# Reading the interface between a minibinder and Csm2

The target is the CRISPR system Cms protein Csm2 from Peptostreptococcaceae: MDYKDKKTYNNRNSYSNNNRGNYSNRQQEIELPRDFVINGFEKLREELMLNETKEIAKVFVDSKLTSNQLRLFFNEVKALQNKINKDQQEFERNYPFILMLKSKAEYKYKDGKGTIKKAFRDFINESVDYIKQHKSINTFENFCMIFETIVGYYYGFGGEKNK

The starting design is an 81-residue minibinder: SEDDDEHREAILDILKEVIEALYKQFSKKNGGGGKYSKELVLEIIKAKVREMFDEDDEELREELLKALEVIIEELFEREDQ

Here is the predicted structure of the unmutated complex.
Amino acid sequence: MDYKDKKTYNNRNSYSNNNRGNYSNRQQEIELPRDFVINGFEKLREELMLNETKEIAKVFVDSKLTSNQLRLFFNEVKALQNKINKDQQEFERNYPFILMLKSKAEYKYKDGKGTIKKAFRDFINESVDYIKQHKSINTFENFCMIFETIVGYYYGFGGEKNK
Amino acid sequence: SEDDDEHREAILDILKEVIEALYKQFSKKNGGGGKYSKELVLEIIKAKVREMFDEDDEELREELLKALEVIIEELFEREDQ
């Protein structure tokens, strides 16, 4: 928490019963499988590439993540990867923009009312947090490969029907 | 509106971290001695917000851009201490 003291633009009386969200997503907030960050992705483990990414992709399809939103985020990650180009200096220079993927995911999630779903927002958040904790260009490159693999499985599971 | 405030704050908390990382990056490149231009940091982060945050919520996007000016003033004021 960078700033615990909220500015005057925060409403102090806000509290909410999160279970009172009263929309279909009470039954639709499918949870992200987390083996990929528990077991880690500093190496492209066989279990990760064959099973863990496949399970994540199935969750993205089943939670109704749209193919358009998946593609837009993937394209953003690929643009960062291309700009970094496996160069350590460029990784360090662009590291803040890797962090910024979390803010884009939050913006699009909009507390469950946005265009992406909880599982995908969590995937971006936790992947970026893992990269932050390990702060290595190899871990970022592995994230890019994981994301690409998930995209492949997503379409293999019929994700293009999510419009 | 209370849900809107929480959503905006969650995004701003992340953006504060991004701004701090940008500041550290520029400080390292300048050898750690020169005054860092807050106008440059503000320009960079605003451009990225406009690029990455689409038109899904134009009102929120503009609110975030205005809040970033306040956040950057406070961060650079603190760094001068």

The site is a mostly helical stretch of Csm2. Target residues Pro96, Phe97, Leu99 and Met100 form a hydrophobic patch, and beyond Ser103 lies Tyr107, among the charged Lys102, Lys104, Glu106 and Lys110. The binder lays helix 1 along this surface, helix 2 against Phe97 and Met100, and the following loop beside Tyr107.

All structures and outcomes here are computed predictions, plausible but untested by experiment. Each variant is built on, and compared with, the best design so far, called the reference.

## Helix 1 and the middle of the site

I14L changes a helix 1 isoleucine that rests against target Lys102 and Ser103. On this prediction, it would make binding stronger. Leu14 keeps both neighbors and also reaches target Glu106, so moving the side chain's branch outward probably gives a better fit. This variant becomes the reference.

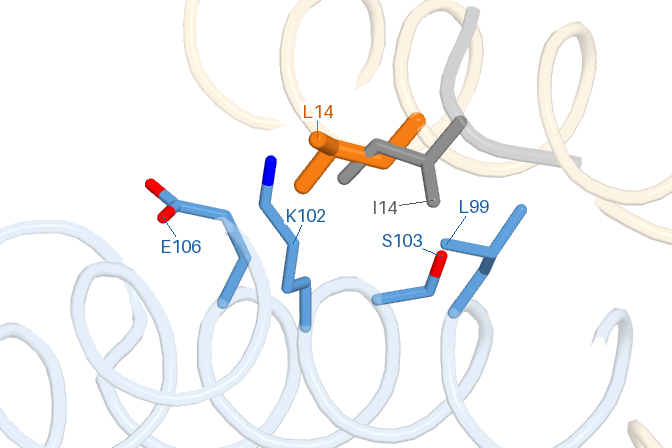
I14L beside target Leu99, Lys102, Ser103 and Glu106, with the old side chain gray, the new one orange and the target's residues blue. Each close-up shows one of several predicted models, with close polar atoms joined by dashes; some don't hold up in repeat predictions, and the text doesn't count them.

D5I, L22N and F53P come together. Binder Asp5 has no stable partner, Leu22 covers target Pro96 and Phe97, and the loop's Phe53 meets Ser103, Lys104 and Tyr107. After these mutations, the binder is expected to show a large loss in affinity, and it cannot be placed reliably. A polar amide on the hydrophobic patch or a proline constraining the loop could be responsible.

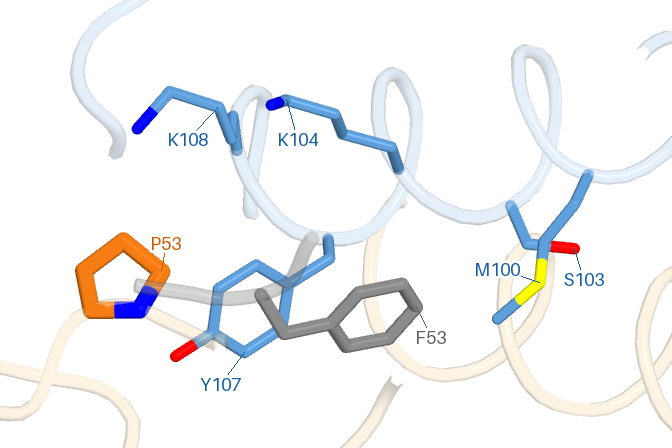
F53P, laid onto the reference pose, with target Met100, Ser103, Lys104, Tyr107 and Lys108.

Next are E2D, D3E, L14Y and E58L. Leu14 lies on target Lys102, Ser103 and Glu106, while binder Glu2 is free, Asp3 grazes Asp111 and Lys113, and Glu58 in helix 3 grazes Tyr107. Introduced together, they are predicted to be neutral for binding. Tyr14 keeps leucine's contacts and hydrogen-bonds to target Asn125, and Glu3 forms a salt bridge with target Lys113. Such polar bonds may only repay the cost of displacing water. The reference stays.

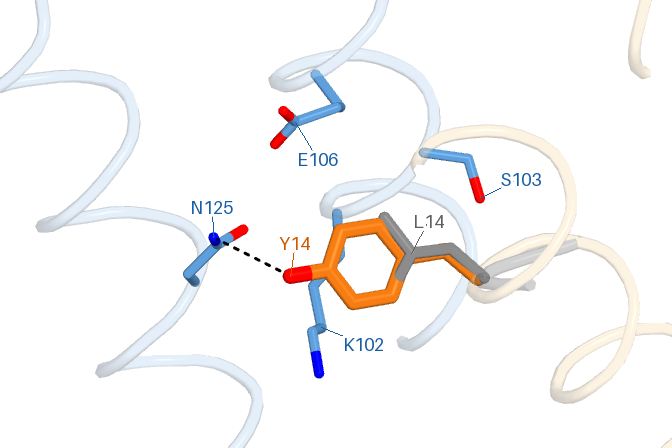
L14Y with target Lys102, Ser103, Glu106 and Asn125.

## Around the hydrophobic patch

Let's talk about K48Q, at a helix 2 lysine lying across target Phe97 and Met100. It hurts predicted binding. Gln48 touches the same residues, but binder Leu22 leaves Phe97, and Ile45 and Val49 leave Met100. Lysine's longer hydrocarbon stem may support packing here, although contacts are also gained elsewhere.

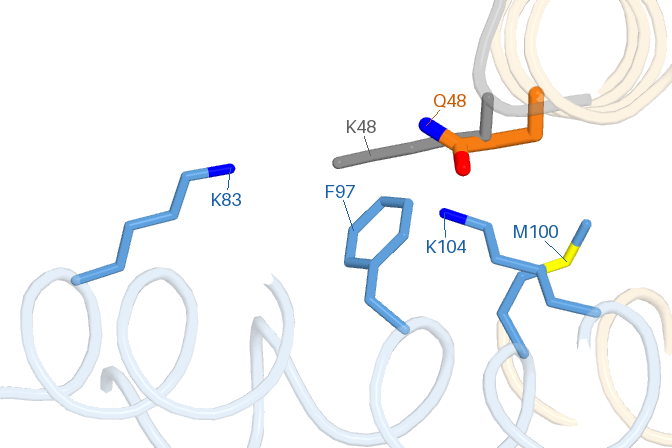
K48Q with target Lys83, Phe97, Met100 and Lys104.

D5V, L15F and L64F alter the unengaged Asp5, Leu15 against target Met100 and Ser103, and helix 3's Leu64, which brushes Tyr107. So, variant versus reference: the variant is modelled to bind more weakly. Phe15 retains leucine's partners, but binder Leu22 slips off Phe97, and Ile45 and Val49 off Met100. The bulkier rings may be pushing the helices apart.

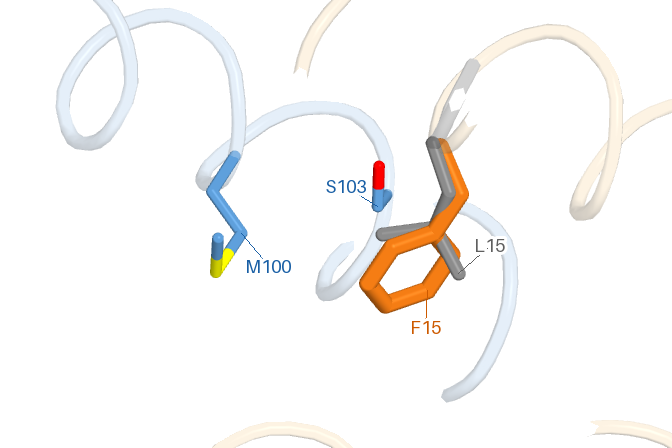
L15F with target Met100 and Ser103.

Q25D, K48S and F53H span the site. Binder Gln25 hydrogen-bonds to the backbone of target Glu92 and touches Arg93 and Pro96, Lys48 covers Phe97 and Met100, and Phe53 meets Ser103, Lys104 and Tyr107. With these applied, computed binding is greatly reduced, and no dependable pose emerges. Aspartate cannot donate glutamine's hydrogen bond, and the other replacements offer less hydrophobic surface; any of them could contribute.

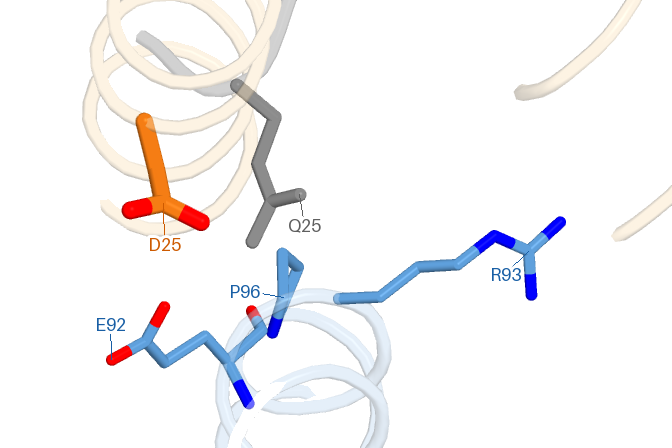
Q25D, laid onto the reference pose, with target Glu92, Arg93 and Pro96.

## Helix 3 and the surroundings of target Tyr107

E69K reverses a charge in helix 3, at a position with no lasting target contact. The prediction is that it would weaken binding. Lys69 also stays clear of the target, yet binder Ile45 and Val49 lose target Met100. The contacts do not explain how the effect travels.

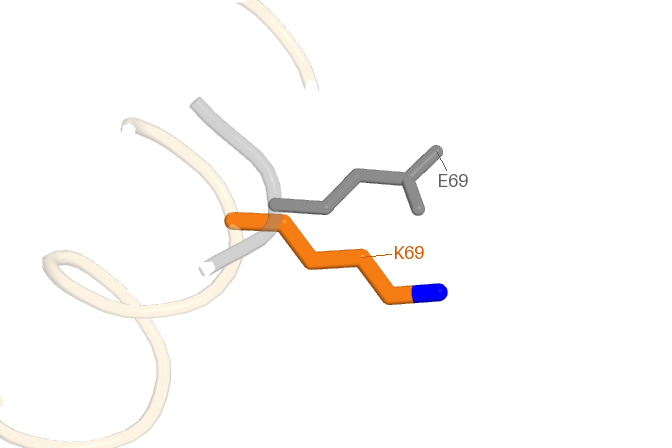
E69K, with no target residue near enough to draw.

E55L replaces a loop glutamate that only skims target Tyr107. After this mutation, the binder shows a large predicted drop in affinity. Leu55 finds no partner, binder Met52 loses its backbone hydrogen bond to target Lys104, and binder Asp56 lets go of Lys108 and Thr115. A greasy side chain here may change the loop's shape.

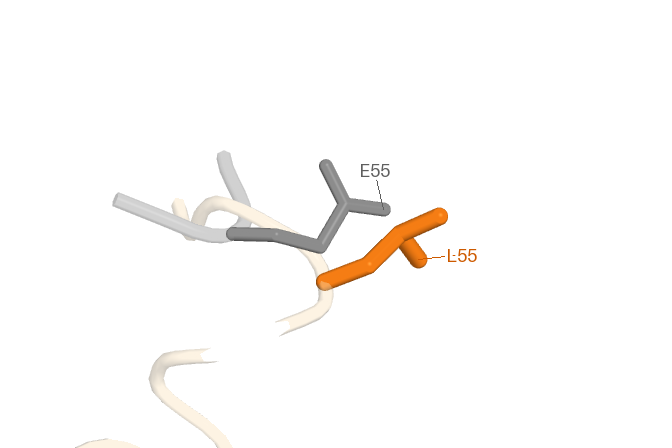
E55L, with no target residue in drawing range.

E6A, A10K, K48Q and F53M are tried as a set. Binder Glu6 is unengaged, Ala10 touches target Glu106, Lys48 covers Phe97 and Met100, and Phe53 meets Ser103, Lys104 and Tyr107. Introduced into this binder, the set is a predicted improvement for binding, and all four mutations join the reference.

Lys10 forms a salt bridge with Glu106, despite the target's positive Arg121 nearby. Gln48 keeps lysine's partners, and Met53 holds only Tyr107 while binder Met52 spreads onto Ser103 and Tyr107. The new charge pair may help, but nothing isolates it. K48Q was unfavorable alone, so its companions presumably offset or alter its effect.

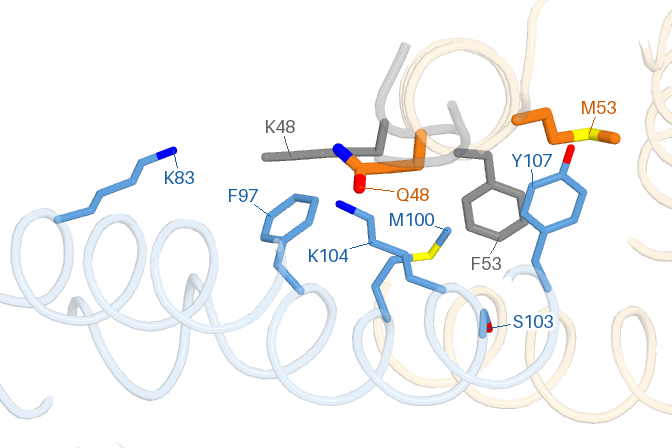
K48Q and F53M with target Lys83, Phe97, Met100, Ser103, Lys104 and Tyr107.

Now consider E17N, Q48V, D54E and D57E. Binder Glu17 pairs with target Lys102 and Lys132, and Gln48 rests on Phe97 and Met100. In the loop, Asp54 and Asp57 hydrogen-bond to Tyr107, with Asp57 also pairing with Lys110. The combination badly hurts modelled binding and leaves the pose uncertain. Removing Glu17's charge, shortening residue 48 and lengthening the loop's acids are all possible causes.

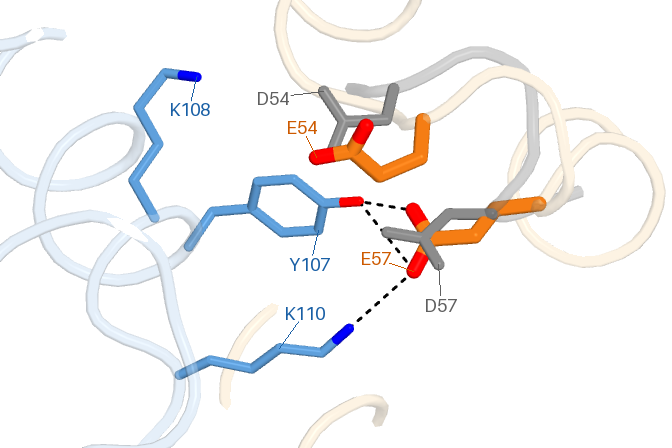
D54E and D57E with target Tyr107, Lys108 and Lys110.

## Along helix 1 and the rim of the site

H7F, I19A and K46E change His7, which leans on target Lys110, along with Ile19 in helix 1 and Lys46 in helix 2, both off the interface. So, against the reference: this variant is predicted to bind tighter, and it becomes the new reference. Phe7 contacts both Tyr107 and Lys110, while Ala19 and Glu46 remain unengaged. The larger, less polar ring is a plausible reason, though the other mutations could act indirectly.

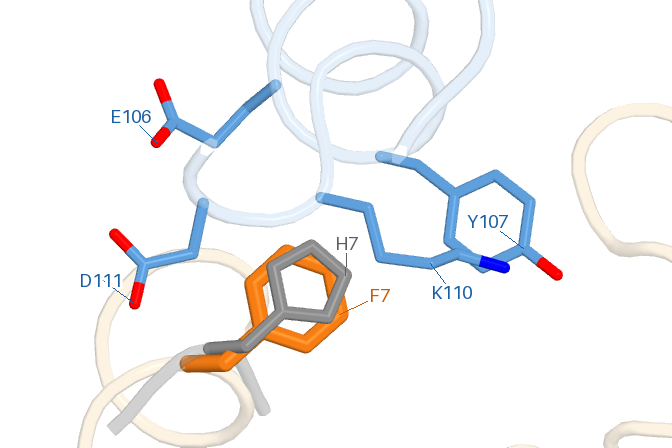
H7F with target Glu106, Tyr107, Lys110 and Asp111.

Y36E replaces a helix 2 tyrosine that makes no regular contact with Csm2. With it applied, binding is expected to be roughly maintained. Glu36 makes none either, which probably explains the tolerance. The reference keeps tyrosine.

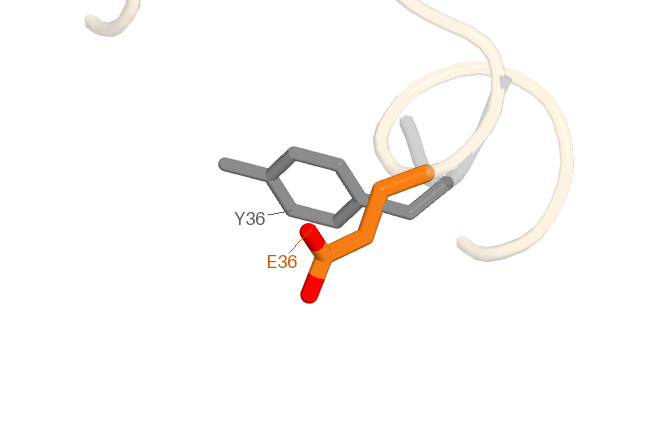
Y36E, with no target residue close enough to show.

Q25V removes a glutamine that touches target Arg93 and now hydrogen-bonds to the backbone of Glu92 and Arg93. On this prediction, binding would be little different. Valine sits against Arg93 and Pro96, so hydrophobic contact may make up for the lost hydrogen bonds. Gln25 stays in the reference.

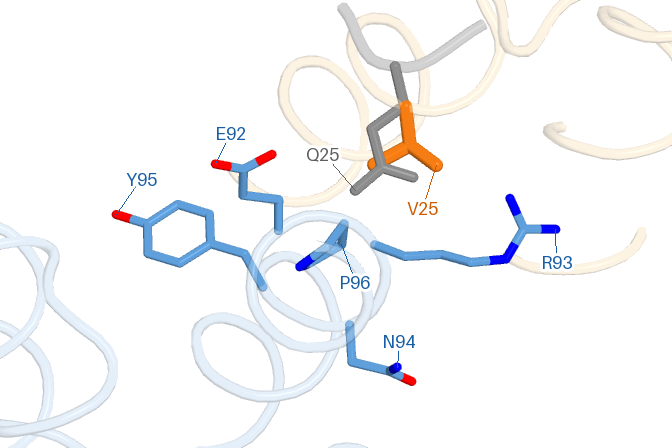
Q25V with target Glu92, Arg93, Asn94, Tyr95 and Pro96.

E17M, M53Y and D54R involve both helix 1 and the loop. Binder Glu17 pairs with target Lys102 and Lys132, Met53 touches Tyr107, and Asp54 bonds to Tyr107 and Lys110. After these mutations, computed affinity falls far below the reference's. The binder shifts: Met17 only brushes Leu99 and its former lysine partners, Tyr53 grazes Ser103, and Arg54 holds nothing steadily. Giving up acids that face target lysines is a likely contributor.

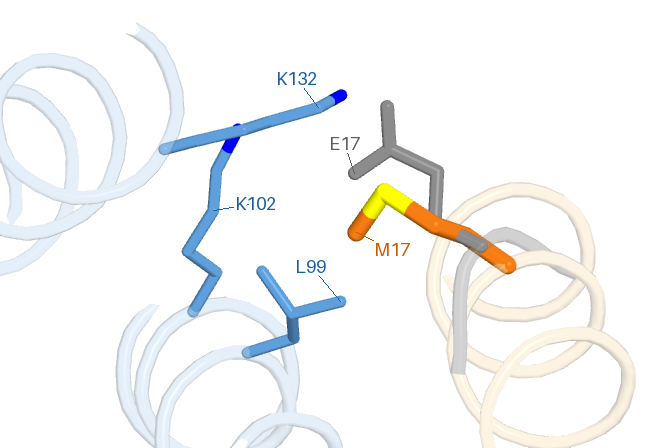
E17M with target Leu99, Lys102 and Lys132.

F7Y, I11V, L22M and I44L all alter packing residues. Binder Phe7 meets target Tyr107 and Lys110, Ile11 meets Glu106 and Tyr107, Leu22 meets Pro96, and Ile44 meets Phe97. Together they are about neutral for predicted binding, and the reference stands. Tyr7 adds a hydrogen bond to Tyr107's backbone and touches Asp111, and Met22 reaches Phe97, but Val11 and Leu44 hardly reach their partners. Gains and losses may cancel.

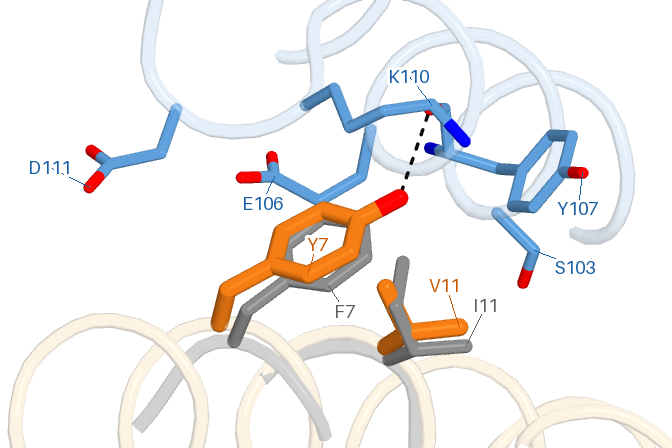
F7Y and I11V with target Ser103, Glu106, Tyr107, Lys110 and Asp111.

Let's look at K10R, I11R, E17V and A21G, all on helix 1. Lys10 pairs with target Glu106, Ile11 lies on Glu106 and Tyr107, Glu17 pairs with Lys102 and Lys132, and Ala21 touches Pro96. The set severely hurts predicted binding, with no trustworthy pose to inspect. A charge at packed position 11, lost salt bridges at 17 or a helix-loosening glycine could each matter.

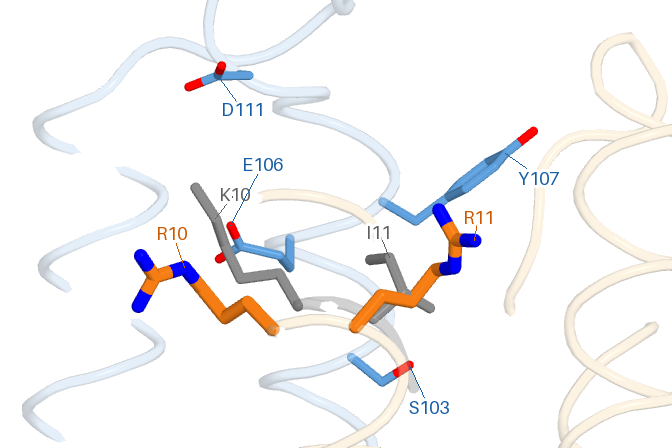
K10R and I11R with target Ser103, Glu106, Tyr107 and Asp111.

## The whole interface

The best design carries E6A, H7F, A10K, I14L, I19A, K46E, K48Q and F53M. It has a confidently modelled interface and is predicted to bind far better than the start.

Its sequence is: SEDDDAFREKILDLLKEVAEALYKQFSKKNGGGGKYSKELVLEIIEAQVREMMDEDDEELREELLKALEVIIEELFEREDQ

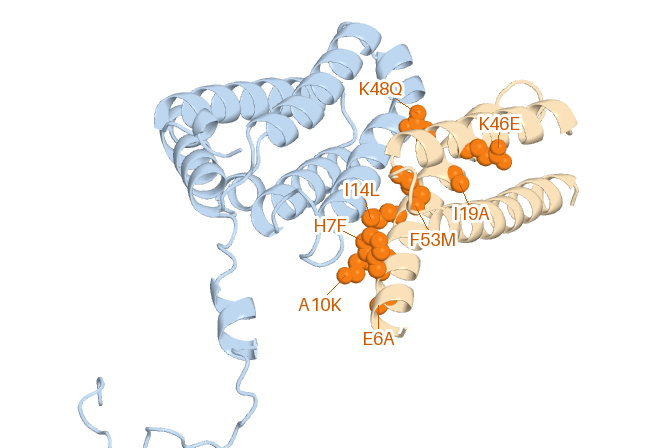
The final complex, with the target pale blue, the binder pale orange and side chains that differ from the start as orange spheres.

The predictions favor a hydrophobic stripe along binder helix 1. It runs from an aromatic ring at 7 and Ile11, both against target Tyr107, through leucine or tyrosine at 14, to Leu15, Val18, Ala21 and Leu22 over the hydrophobic patch. Complementary charges flank it: binder Lys10 faces target Glu106, and binder Glu17 faces Lys102 and Lys132. Position 25 accepts glutamine or valine.

Alongside, the favored design covers target Phe97 and Met100 with Ile44, Gln48 and Met52, and pairs its Glu51 with target Lys104. Its loop offers Met53 to Tyr107, and Asp54 and Asp57 to both Tyr107 and Lys110.

The predictions disfavor E55L and E69K, although neither position grips the target, and K48Q on its own. Less certainly, because these mutations came in groups, they argue against removing the acids at 17 and 54, putting polar side chains at 11 or 22, adding bulky rings at 15 and 64, or placing proline or histidine at 53.